Designing a nanobody against a HigA family antidote protein

This site asks a binder to handle charge and grease side by side. A helical stretch mixes acidic residues and an arginine with leucines and valine, and methionine and proline lie in the loops nearby. A binder has to cover the nonpolar surface without stranding the charges. The target is an addiction module antidote protein of the HigA family, from Pseudomonadota.

Target sequence: MMHNPPHPGELLRDEVIGALDLSVTEAASRLAMSRVALSRVLNGKAGISPDLAVRLEQAGASTARAWLAMQANYDLWCAMQHKQPPVRRLQDATDETGTADAYGHA

Starting nanobody: QVQLVESGGGLVQAGGSLRLSCAASGSSSRIGSFGWYRQAPGKQRDFLAVIYSAGYAYYADSVKGRFTISRDNAKNTAYLQMNSLKVEDTAVYYCAAKLSFFSEKEYWGQGTQVTVSS

Folding the sequences together gives this model.
């Protein structure tokens, strides 16, 4: 698991769009999306959706799976930095019996 | 076409430090990203760190706080500063590089041995 990964929108902004010296407006046009929607992604206000990831691959920028993996790593890291409420096991654990430790048969 | 040469490996005592370098040659443009990986005998190659041209750097949990990746864009060179070394860090360390997000080709160095003795 990556530690403190970037928001993938920042990589898209700086390492893809910025590397090509494209305006946000022109990049949005080529990705078939509104400038406002793209700007939110580039500023870390929205994640890279599966649709955007597919379009990035079709546009020649990495693969859809790579973009989605980067997004998932970021989202997981953020969730792990927050305190969660008390969580109870979904499975009632009892090591001495099989009645509470359900495998996919119960 | 792009060649990566790692250096700085060697023998070091546990708790010590070592700095690896990865020099890229054969590219007329800035390298998009450098990555460091390692492989211990009988194990799969593990990701350690990556740094992008704008300076974003990311680490595997296993080395966070002990290892620091950096780069000198003018020299097309990446570095891995390794502190608080443990015997478990013993491995061949590899540098990898990609030219950009538009290139799927990944270049690899020959590796440099790091041995941490107790």
């Amino acid at each position: 698991m990556m530690h403190n990964p970037p928001h993938p929108g920042e990589l898209l902004r700086d390492e893809v769009i910025g590397a090509l010296d494209l305006s946000v407006t022109e990049a949005a046009s080529r990705l078939a999306m509104s400038r406002v929607a793209l700007s939110r992604v580039l500023n870390g206000k929205a994640g890279i959706s599966p649709d955007l990831a597919v379009r990035l691959e079709q546009a020649g920028a990495s693969t859809a799976r790579a973009w989605l993996a980067m997004q998932a790593n970021y989202d997981l890291w953020c969730a792990m930095q927050h305190k969660q409420p008390p969580v109870r096991r979904l499975q009632d654990a009892t090591d001495e019996t099989g009645t509470a430790d359900a495998y996919g048969h119960a | 076409q792009v060649q990566l040469v790692e250096s700085g490996g060697g023998l070091v005592q546990a708790g010590g430090s070592l700095r690896l370098s990865c020099a890229a040659s054969g590219s007329s443009s800035r390298i998009g990203s450098f990555g460091w990986y390692r492989q211990a005998p009988g194990k799969q190659r593990d990701f350690l760190a990556v740094i992008y041209s704008a300076g974003y750097a990311y680490y595997a949990d296993s080395v966070k706080g002990r290892f620091t990746i950096s780069r000198d864009n003018a020299k097309n060179t990446a570095y891995l500063q390794m502190n608080s070394l443990k015997v478990e860090d013993t491995a061949v360390y590899y540098c990898a590089a990609k030219l950009s997000f538009f290139s799927e080709k990944e270049y690899w160095g020959q590796g440099t041995q790091v041995t941490v003795s107790s």

All structures and outcomes here are computed, from assessments of predicted interfaces, and none is measured. Numbering runs sequentially along each chain, with no antibody scheme. Mutations are always in the binder, and each round is compared with the best design so far.

In the starting CDR2, Y56 lies against the target's E10, L11 and D14 and hydrogen bonds to R13 and D14, while Y58 covers the target's M2, P5 and P6. Would Y56->R + Y58->V count as affinity maturation? Yes, predicted affinity improves, and both mutations are kept. R56 forms a salt bridge with E10 and touches P6, and V58 still reaches M2 and P6. The charge pair may outweigh the closeness of the target's positive R13, though either mutation could be responsible.

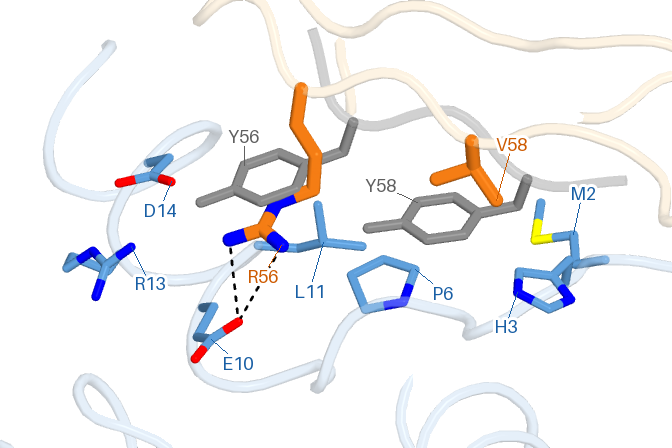
Y56->R + Y58->V near target M2, P6, E10, R13 and D14, with old side chains gray, new ones orange and target residues blue. Throughout, dashed lines are the polar contacts of just the one model drawn; the text goes by what most predictions agree on, which may be fewer bonds.

The binder's V58 now rests on the target's M2 and P6. What happens to binding with V58->L? It is predicted to go down, so valine stays. Leucine touches the same residues, and the contacts do not explain the loss. The shorter, beta-branched side chain may simply fit better.

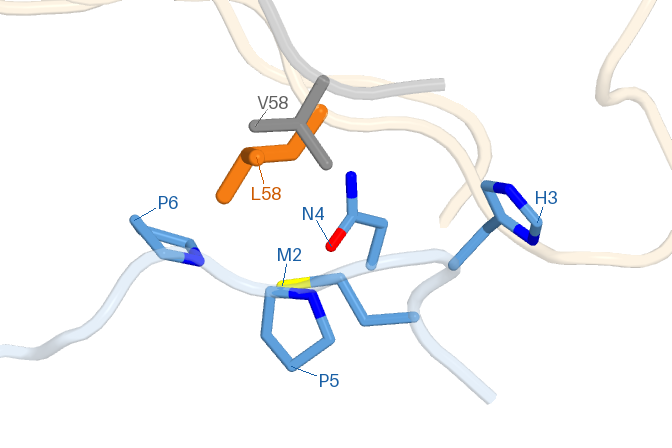
V58->L beside target M2, H3, P5 and P6.

The binder's R56 pairs with the target's E10, and V58 meets M2 and P6. Does binding get better or worse with R56->W + V58->Y? Worse, the prediction says. W56 lies against E10 and L11 and hydrogen bonds to D14, while Y58 keeps valine's partners. Losing the salt bridge is a plausible cost, as is extra bulk at 58.

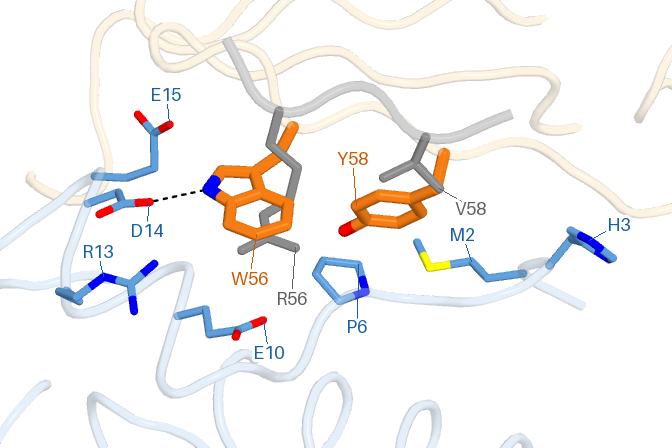
R56->W + V58->Y among target M2, P6, E10 and D14.

Both Y52 in CDR2 and F101 in CDR3 press against the target's L11 and E15, and F101 also reaches W67 and M70. Does Y52->R + F101->V at least match the best design so far? No, it is predicted to fall far short, and no reliable binding arrangement emerges. Removing both rings probably takes away much of the cover over L11.

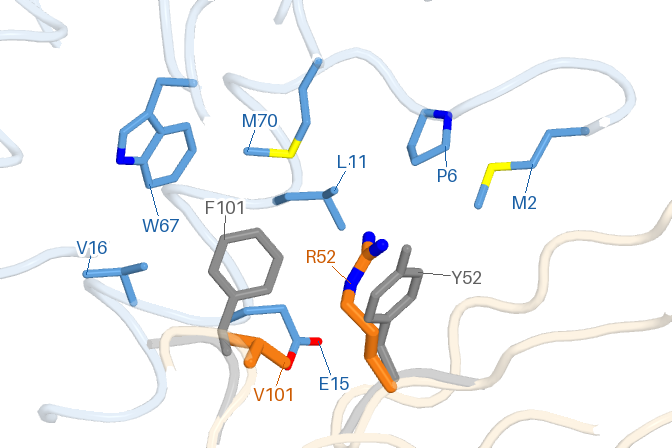
Y52->R + F101->V laid onto the earlier design's pose, near target L11, E15, W67 and M70.

With the same rings in place over the target's L11 and E15, would Y52->L + F101->L mature affinity? No, predicted affinity erodes sharply, and the binder's placement is again uncertain. Leucine is nonpolar, so greasiness alone seems insufficient. At least one of these positions may need a broad, flat ring.

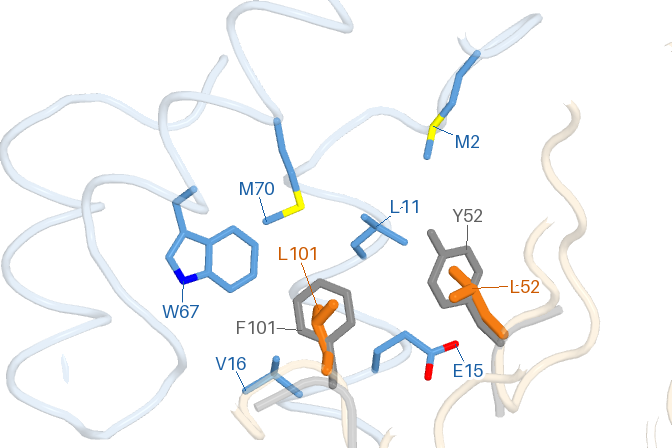
Y52->L + F101->L around target L11, E15, W67 and M70.

The binder's Y59 shares a backbone hydrogen bond with the target's H3, and F101 spans L11, E15, W67 and M70. What becomes of binding with Y59->F + F101->L? It is expected to drop. F59 preserves the backbone bond, while L101 keeps the other partners but misses M70. That shorter reach is a likely cause, although the missing hydroxyl at 59 may matter too.

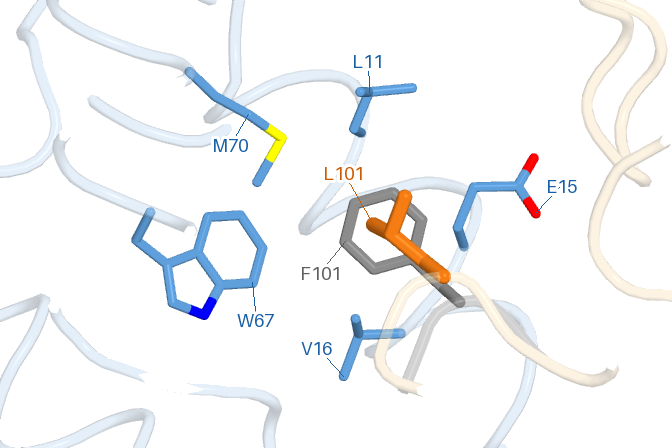
F101->L with target L11, E15, V16, W67 and M70.

The binder's R56 touches the target's P6 and bridges to E10, close to R13. Is binding better or worse with R56->F alone? Worse, according to the model. F56 contacts P6 and L11 but cannot pair with E10, and the binder's S53 loses its backbone hydrogen bond to E15. Small gains elsewhere do not compensate. This single mutation suggests that arginine's charge is worth more here than a nonpolar ring.

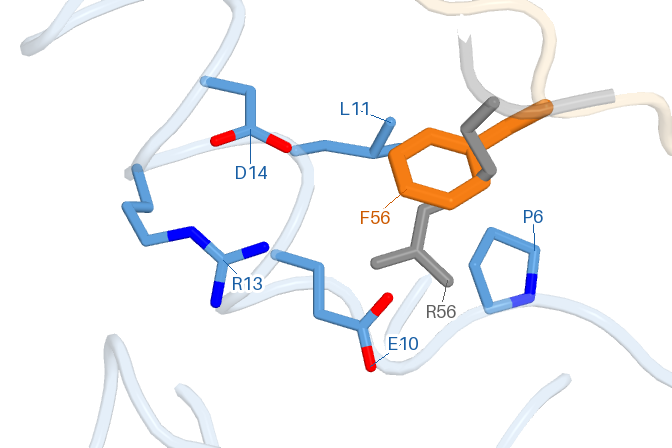
R56->F near target P6, E10, L11 and R13.

In CDR1, G32 only grazes the target's E15, while V58 sits on M2 and P6. Can G32->D + V58->L equal the best design so far? No, it falls well short in the prediction, with no dependable pose. V58->L cost less on its own, which points to aspartate as an added burden, perhaps because it brings negative charge toward E15.

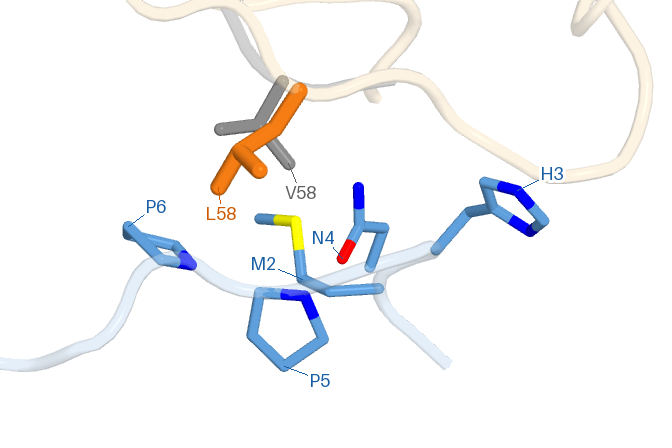
V58->L alongside target M2, H3, N4, P5 and P6.

The binder's F101 covers the target's L11, E15, W67 and M70, and neighboring F102 meets V16 and A61. Is F101->I + F102->W an affinity-maturing change? No, computed affinity falls steeply, and the model cannot place the binder with confidence. Shrinking one side chain while enlarging the next may spoil the fit of CDR3, but their effects cannot be separated.

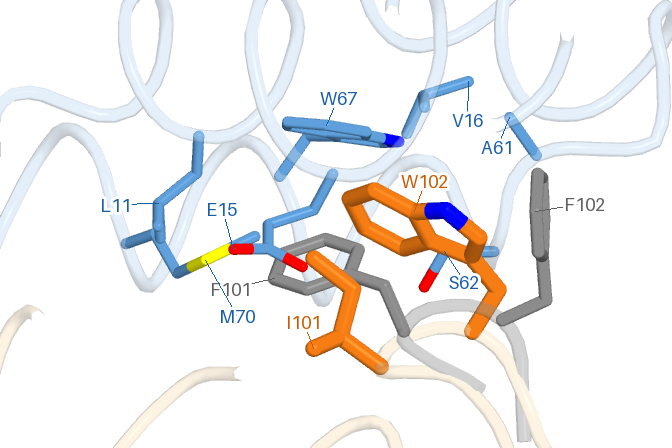
F101->I + F102->W near target L11, V16, A61, W67 and M70.

The binder's G32 is at the fringe of the target's E15, and E104 in CDR3 just brushes T63. What does G32->H + E104->Q do to binding? Predicted binding goes down. H32 now leans on E15, and Q104 skims S62 and T63. These contacts offer no clear explanation, though with the aspartate result they hint that position 32 has little room for a side chain.

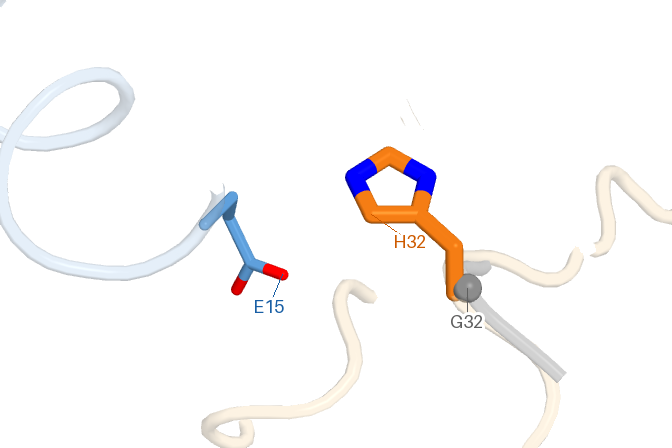
G32->H next to target E15.

In CDR2, A54 hydrogen bonds through its backbone to the target's E15. Does A54->K make binding worse or better? Better, by prediction, and it joins the best design so far. K54 keeps that bond and lays its side chain against D14, while the binder's F101 regains a backbone hydrogen bond with the target's S62. A positive charge probably suits this acidic stretch, even though no salt bridge appears in this model.

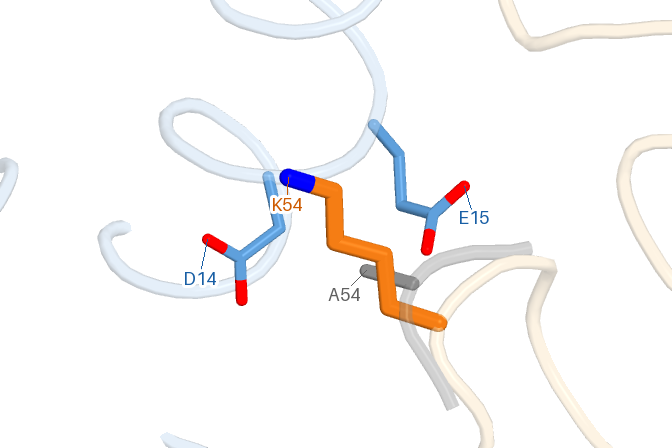
A54->K beside target D14 and E15.

The binder's R56 still pairs with the target's E10, and V58 contacts M2 and P6. Is R56->Y + V58->F at least as good as the best design so far? No, its modelled binding is much weaker. Y56 recovers hydrogen bonds to R13 and D14, and F58 adds P5, but the E10 salt bridge goes and the binder's D61 lets go of the target's H3. Wider contact from rings apparently cannot replace those interactions.

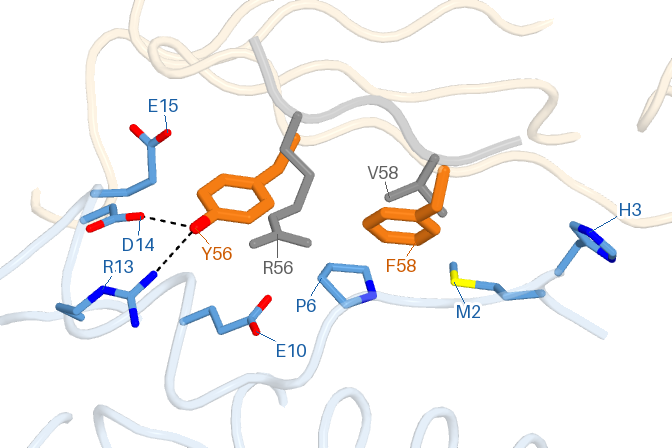
R56->Y + V58->F among target M2, H3, P6, E10, R13 and D14.

In CDR1, S33 has no consistent contact with the target, while S53 in CDR2 hydrogen bonds to the target's E15 through both backbone and side chain. Would S33->T + S53->R mature affinity? Yes, it is predicted to, and both mutations carry forward. R53 retains the backbone bond and reaches A19, and the binder's K54 now forms a salt bridge with D14. More positive charge near the acidic helix may help. T33 makes no lasting contact, but an indirect contribution remains possible.

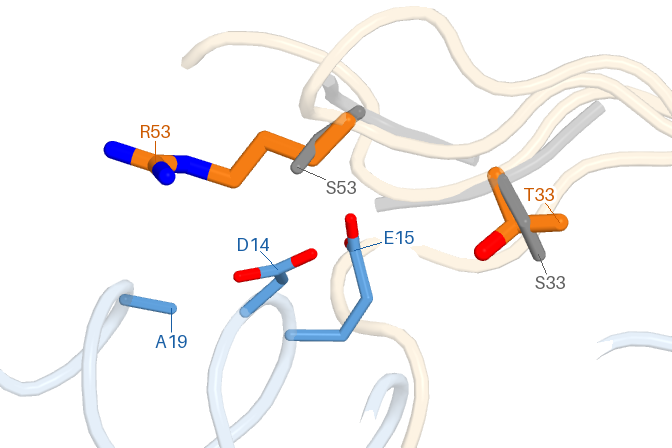
S33->T + S53->R near target D14, E15 and A19.

The binder's Y52 lies on the target's L11 and E15, and R56 engages P6 and E10. What happens to binding with Y52->D + R56->I? It is expected to fall a long way, and no trustworthy pose results. Aspartate would put negative charge beside E15 and leave L11 less covered, while isoleucine cannot pair with E10. Either could be damaging.

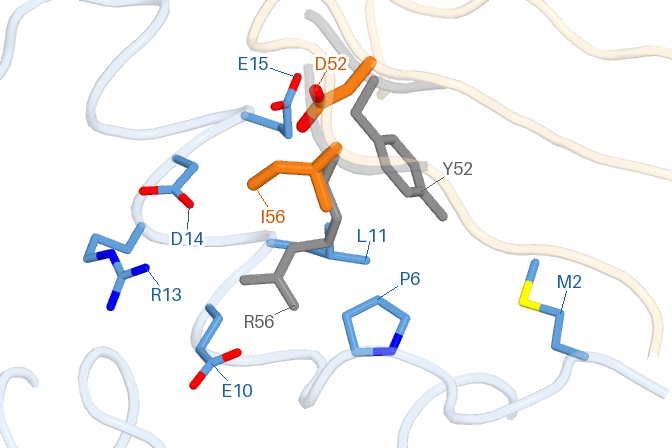
Y52->D + R56->I laid onto the earlier design's pose, near target E10, L11 and E15.

In CDR3, S100 makes no sustained contact with the target. Is binding worse or better with S100->W? Better, the model predicts, and tryptophan is kept. W100 settles against the target's A19 and L20. The large ring likely buries nonpolar surface that serine could not reach.

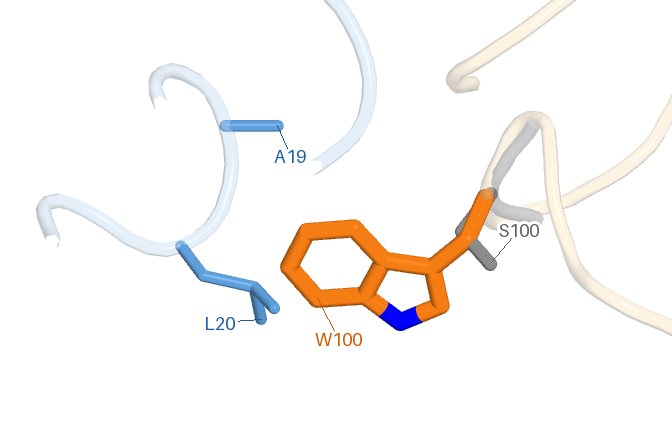
S100->W with target A19 and L20.

The binder's F101 now touches the target's L11, E15, V16, W67 and M70, and F102 touches V16, L20, A61 and S62. Does F101->L + F102->V hold level with the best design so far? No, it is predicted to fall far below. L101 contacts only V16 and L20, V102 loses steady contact, and the salt bridge from the binder's K54 to D14 disappears. The binder seems to shift without its rings, and new hydrogen bonds from its W100 and E104 do not make up the difference.

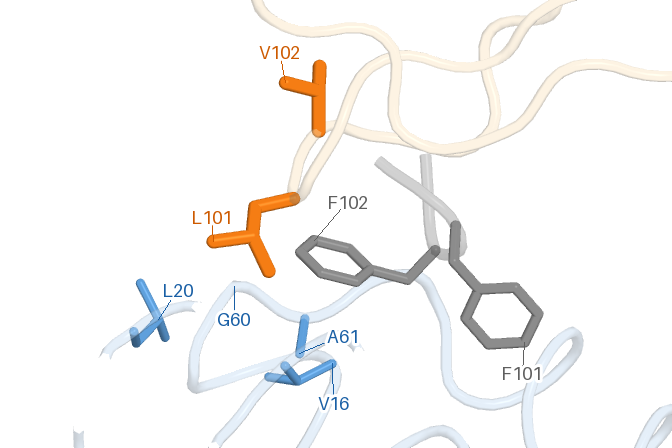
F101->L + F102->V near target V16, L20, G60 and A61, with the old binder laid onto the new pose.

The binder's K54 bridges to the target's D14 and bonds through its backbone to E15, while Y59 has its backbone bond to H3. Would K54->I + Y59->Q be affinity-maturing? No, predicted affinity erodes badly. Both backbone bonds survive and I54 still touches D14, but the binder's R56 takes up the salt bridge to D14 and F102 slips off the target's L20. Losing lysine's charge plausibly hurts, though the tyrosine ring at 59 may also matter.

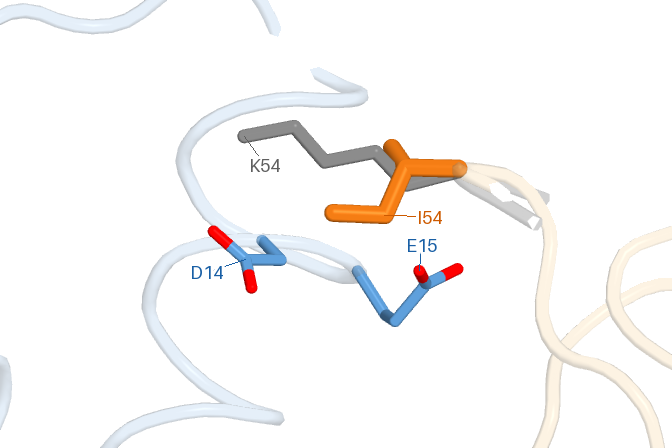
K54->I beside target D14 and E15.

The best design overall carries S33->T + S53->R + A54->K + Y56->R + Y58->V + S100->W. It is predicted to bind far better than the starting nanobody, with a confidently modelled interface.

Final nanobody: QVQLVESGGGLVQAGGSLRLSCAASGSSSRIGTFGWYRQAPGKQRDFLAVIYRKGRAVYADSVKGRFTISRDNAKNTAYLQMNSLKVEDTAVYYCAAKLWFFSEKEYWGQGTQVTVSS

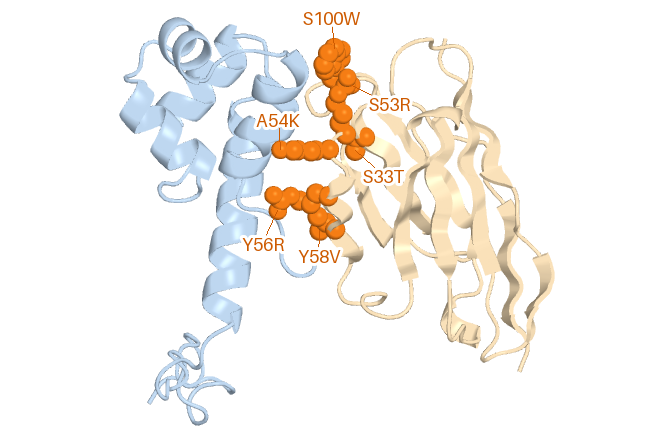
The whole final complex, with the target pale blue, the binder pale orange and side chains that differ from the start as orange spheres.

The predictions favor aromatic cover for this target's nonpolar surface. The binder's Y52 and F101 share L11 and E15, F101 extends to V16, W67 and M70, F102 covers V16, L20 and A61, and W100 adds A19 and L20. Along the acidic helix they favor long, positive side chains, with R56 paired to the target's E10, K54 paired to D14, and R53 alongside. At the target's N-terminus, they favor a compact V58 on M2 and P6, with the binder's F47 against M2 and its Y59, D61 and K64 holding the neighboring M1 or H3.

They disfavor rings at binder position 56 and side chains larger than valine at 58. Replacing the rings at 52, 101 or 102, putting aspartate near the target's E15, and removing the charge at 54 also look best avoided, although those lessons come from paired mutations and are less certain for any one position.